Interviewer: The target is a PspA/IM30 family protein from Nostoc, or possibly one domain of it: MKSWEQKVSEAQNEVLCSKPNTSEVSPTFISFEYKDVDISVEYKNVDVSIDDELEQLKALMLPPKPQEQTKAQKDSNVLLLEAIHETQEALKTAVINKECIHKNYEQAQEEVKLWNKYAHIALKNNDDNLAIKAVLKKKVQNKIALTLQTQLQQQEAIVAVLKQNLMTLENFKKTLGNDTKL

The starting design is a 64-residue minibinder: NSSDEENEELDAMIEKALTKMPEVLEALYDIVMESGDEDKIEEIKETMKKFKKNVKIIKKIKSQ

How does it sit?

Designer: Its first helix lies along target residues from L79 to N97 and also reaches L54, L57 and M61. Its second meets the target's I50 to M61 stretch and the helix bearing I158, V161 and F172. All structures and outcomes here are computed rather than measured, so real binding may differ.

Interviewer: What happens with K to S at position 52 and I to R at position 58?

Designer: The variant ranks far lower, and the starting design stays the incumbent. Binder K52 hydrogen-bonds to target Q56 and leans on L57, while binder I58 rests against target V161. Neither replacement holds a contact. Serine may be too short, and arginine too polar for a greasy patch.

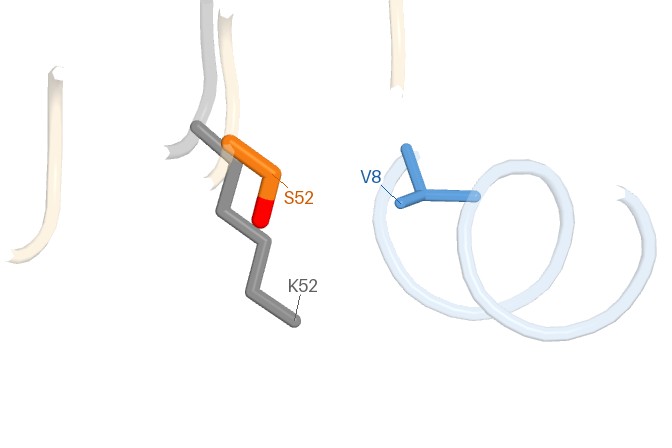
K to S at position 52 with target V8; close-ups show old side chains gray, new ones orange and target residues blue. Dashes in these pictures mark polar contacts in a single prediction; only those that persist from model to model count as bonds in the text.

Interviewer: And D to T at position 4 with E to Y at position 26?

Designer: Predicted binding is stronger, making this the incumbent. Position 4 has no lasting contact either way. At 26, tyrosine gives up glutamate's salt bridge to target K58 but lies against both L54 and K58. A ring suits those carbon-rich side chains, so it is the likelier contributor, though neither swap appears alone.

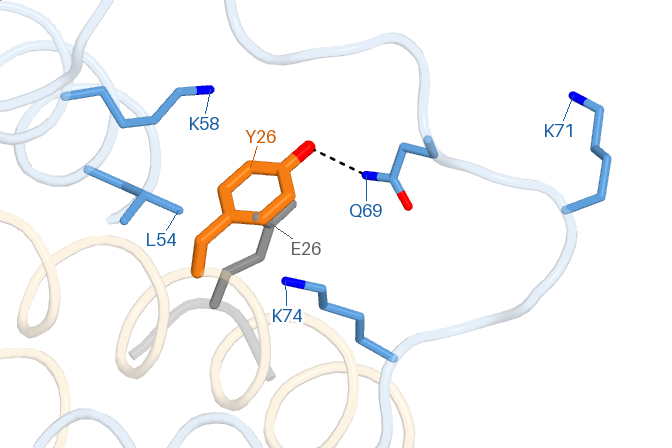
E to Y at position 26, with target L54, K58 and Q69.

Interviewer: What about V to Y at position 24 and E to S at position 43?

Designer: That pair ranks much lower, and the binder docks differently. Valine sits among target L79, L80 and L169, whereas tyrosine meets L79, E82 and A83, perhaps because its hydroxyl resists burial. Serine at 43 keeps target F172 and adds T175, so its role is unclear.

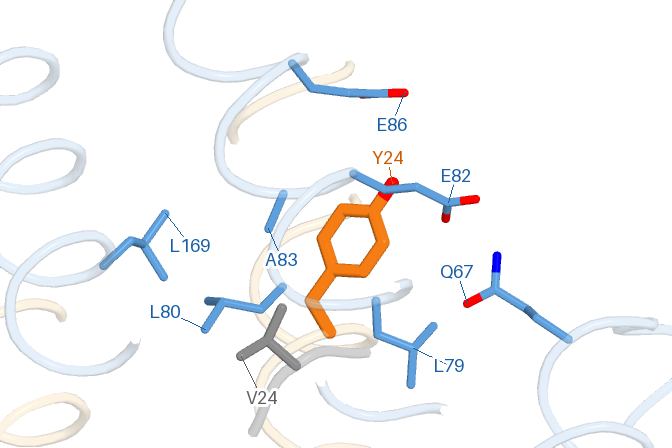
V to Y at position 24, with target L79, L80, E82, A83 and L169.

Interviewer: E to D at position 23, plus L to M at position 25?

Designer: Together they are predicted to be deleterious. Either acid at 23 only grazes target L79. Methionine at 25 loses leucine's contact with target F172, and binder V24 slips off target L169, suggesting a loosened hydrophobic cluster.

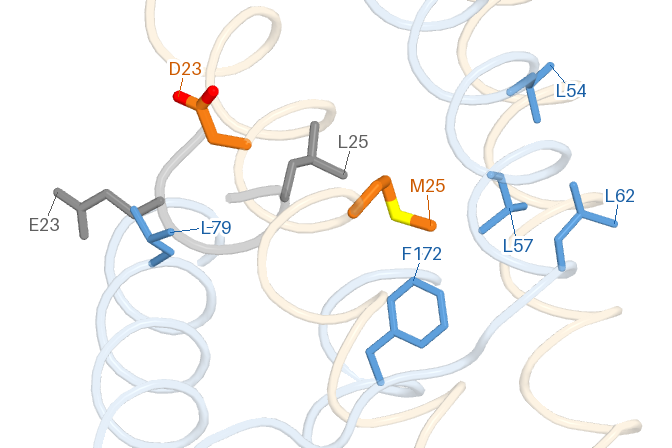
L to M at position 25 and E to D at position 23, with target L79 and F172.

Interviewer: How does V to F at position 24 fare?

Designer: It ranks higher and becomes the incumbent. Phenylalanine keeps valine's contacts with target L79, L80 and L169 and also reaches F172. A larger, wholly nonpolar side chain probably fills this patch better. As the pose adjusts, binder I57 also meets target V161.

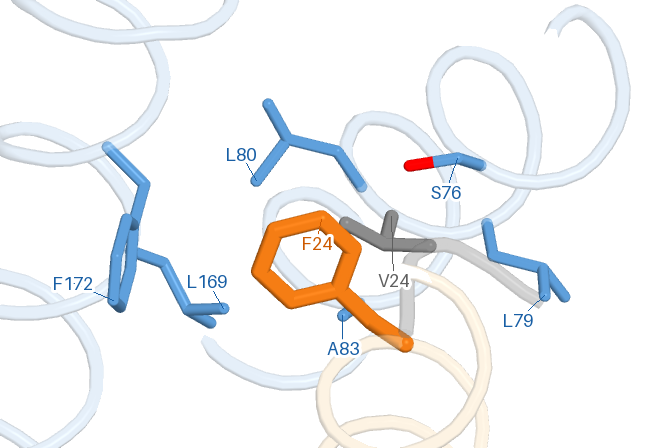
V to F at position 24, with target L79, L80, L169 and F172.

Interviewer: And D to Y at position 30?

Designer: The swap is predicted to be neutral, so it isn't kept. Aspartate has no stable partner, and tyrosine merely brushes target L62 and P63, presumably burying little.

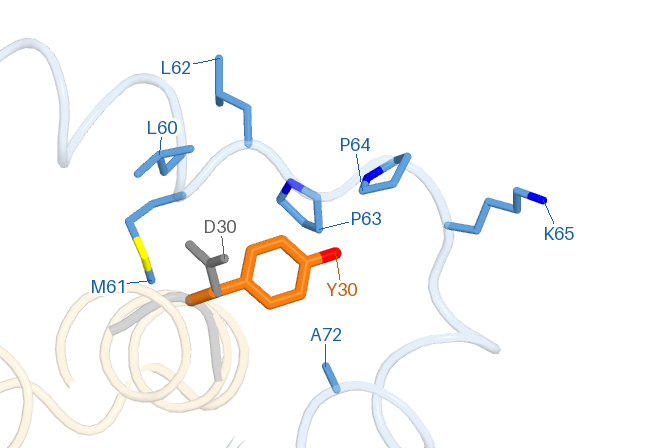
D to Y at position 30, with target L62 and P63.

Interviewer: What of F to V at position 24 with K to I at position 62?

Designer: Predicted binding is far weaker. Valine retains the three target leucines but no longer reaches F172. Isoleucine at 62 loses lysine's faint contact with target I158. On the second helix, binder N54 also loses its hydrogen bond to target N165.

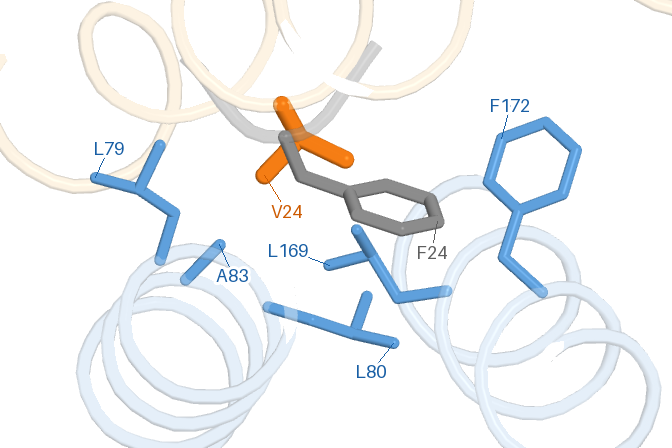
F to V at position 24, with target L79, L80, L169 and F172.

Interviewer: I to V at position 61?

Designer: The ranking is essentially unchanged, and isoleucine stays. Both rest on target Q154 and I158, so the extra carbon seems dispensable.

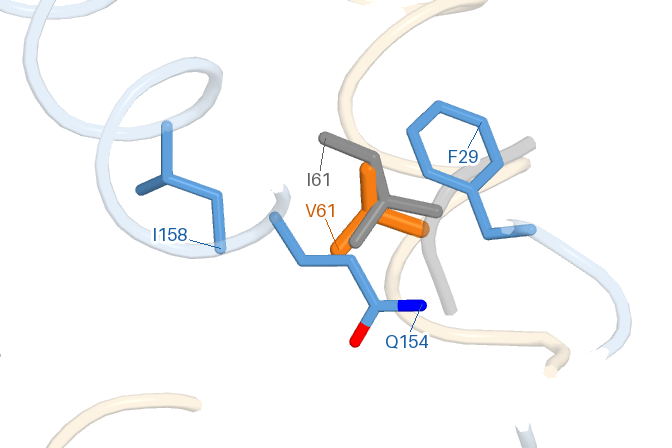
I to V at position 61, with target Q154 and I158.

Interviewer: How about F to Q at position 24 and K to R at position 62?

Designer: This ranks far below the incumbent and adopts another pose. Glutamine holds none of the ring's four hydrophobic partners, and arginine at 62 skims target F172 instead of I158. A polar amide plausibly suits the leucine patch poorly, though the swaps aren't separated.

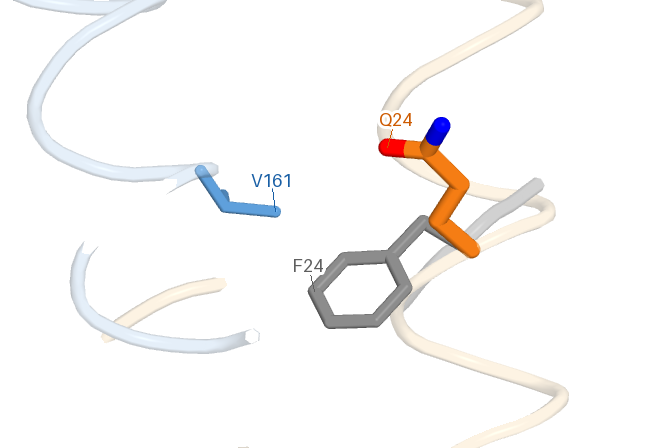
F to Q at position 24, with target V161.

Interviewer: And T to F at position 47?

Designer: It is predicted to be strongly deleterious. Phenylalanine keeps threonine's contact with target F172 and adds T168, but binder A17, M21 and I57 come away from target T87, T168 and V161, respectively. The bulk may wedge the surfaces apart.

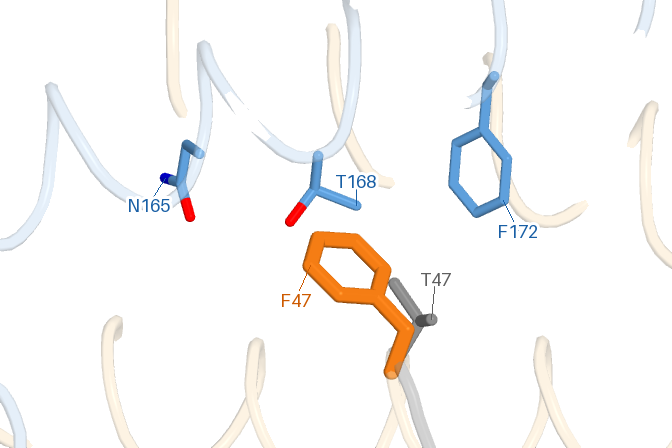
T to F at position 47, with target N165, T168 and F172.

Interviewer: What does N to K at position 7 do?

Designer: Predicted binding is about the same, and the incumbent stands. Asparagine's contact with target N97 is marginal, so its loss with lysine probably costs little.

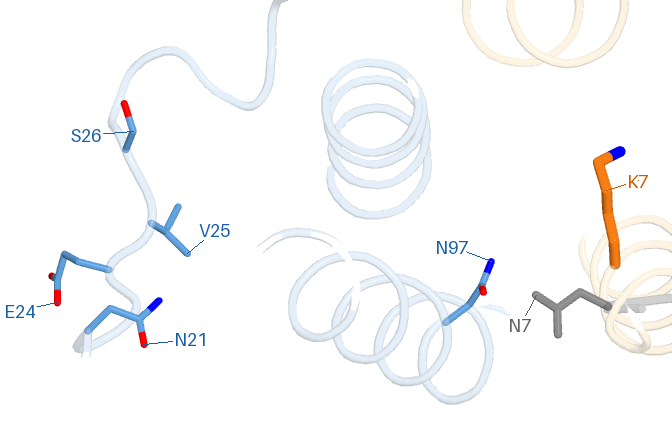
N to K at position 7, with target S26 and N97.

Interviewer: I to D at position 14, together with Y to Q at position 29?

Designer: The variant ranks much lower. Both residues at 14 lightly touch target A90, I158 and L162, mostly nonpolar surroundings that should disfavor a charge. Glutamine at 29 loses tyrosine's hold on target I50, and binder K16 loses its salt bridge to target E86. Either swap could be responsible.

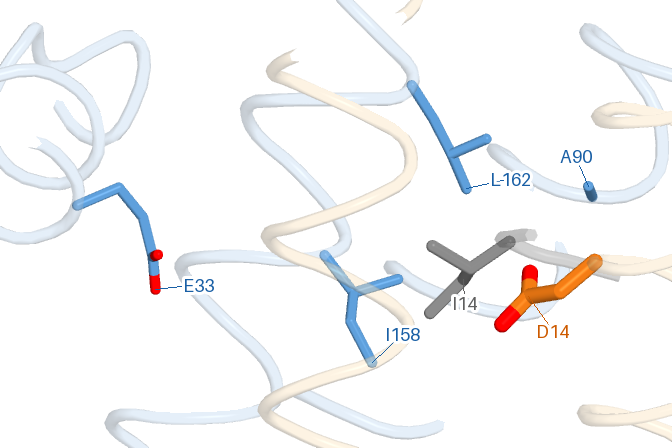
I to D at position 14, with target A90, I158 and L162.

Interviewer: And D to N at position 11 with F to V at position 24?

Designer: Predicted binding weakens. Neither residue at 11 engages the target, while valine again falls short of target F172. That mirrors the gain from phenylalanine alone, pointing to position 24.

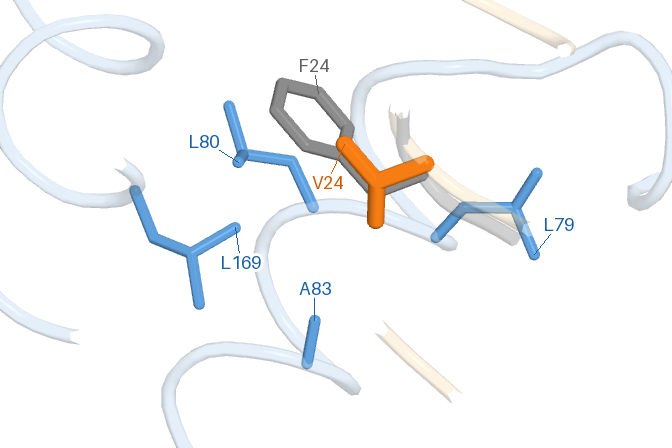
F to V at position 24, with target L79, L80 and L169.

Interviewer: What about T to K at position 19 and P to F at position 22?

Designer: The pair is predicted to be beneficial and takes over as the incumbent. Neither old residue has a steady contact by now. Lysine just reaches target M61, while phenylalanine covers L57, K58 and M61, and binder Y29 gains a hydrogen bond to target D51. Removing proline may also steady the helix, but the credit can't be divided.

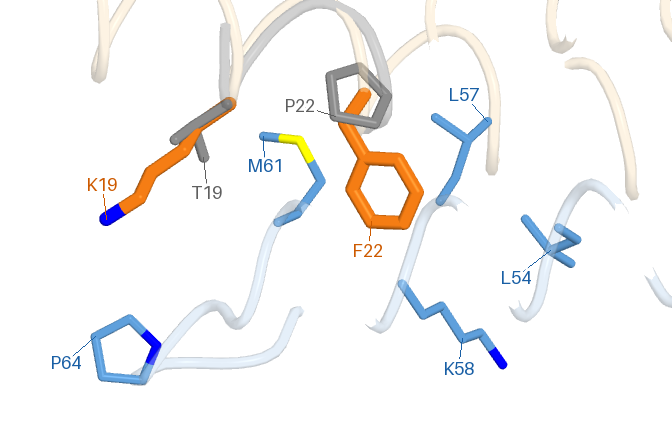
P to F at position 22 and T to K at position 19, with target L57, K58 and M61.

Interviewer: F to D at position 22 with Y to A at position 29?

Designer: It ranks about level and isn't adopted. Yet position 22 loses target L57, K58 and M61, and position 29 loses I50, L54 and D51. The contacts don't explain this tolerance, which suggests neither ring is essential.

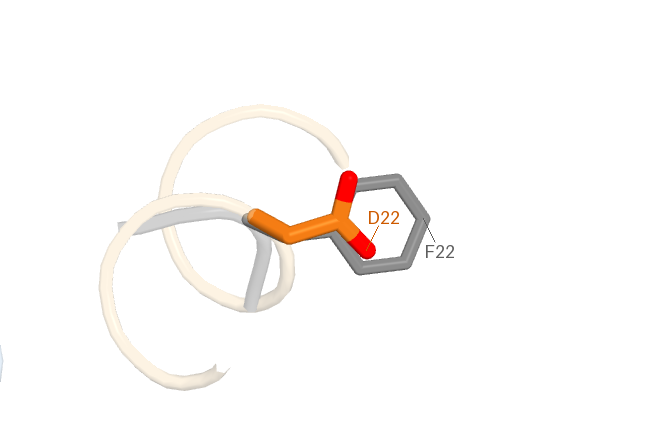
F to D at position 22, with no target residue close enough to draw.

Interviewer: And F to W at position 22 with Q to M at position 64?

Designer: These are predicted to be neutral, leaving the incumbent in place. Tryptophan trades phenylalanine's partners for target L62, and methionine keeps only Q154 among glutamine's glancing target contacts. Position 22 again looks accommodating.

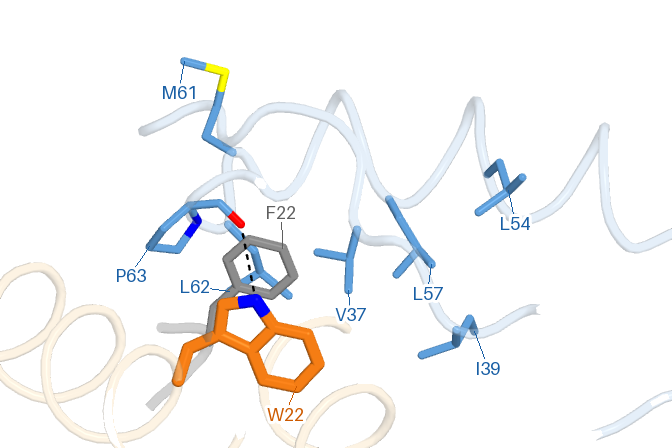
F to W at position 22, with target L57, M61 and L62.

Interviewer: Which design comes out best overall?

Designer: The one carrying T4, K19, F22, F24 and Y26. It ranks far above the start, with a confidently predicted interface: NSSTEENEELDAMIEKALKKMFEFLYALYDIVMESGDEDKIEEIKETMKKFKKNVKIIKKIKSQ

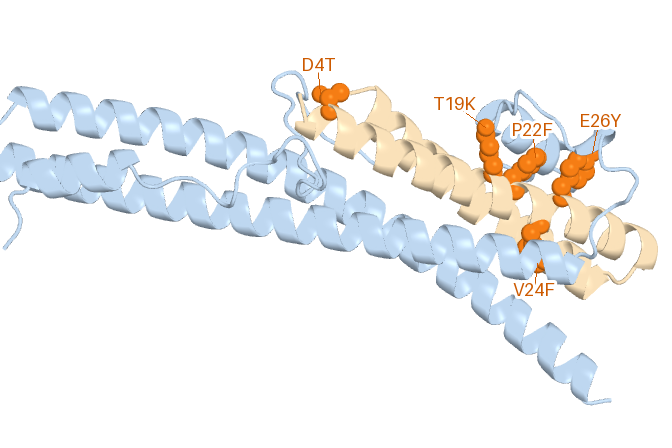
The final complex, with the target pale blue, the binder pale orange and side chains that differ from the start as orange spheres.

Interviewer: What does this target want from a binder?

Designer: The predictions most clearly favor a large nonpolar ring at binder position 24, against target L79, L80, L169 and F172. Valine ranks lower there, as do paired swaps introducing tyrosine or glutamine. Less directly, they favor tyrosine at 26 over target L54 and K58, lysine at 52 by target Q56, and hydrophobic residues at 14, 25 and 58. Positions 7, 22, 30 and 61 look tolerant. They disfavor a bulky ring at 47 and, probably, charges facing target I158 and V161 from positions 14 and 58.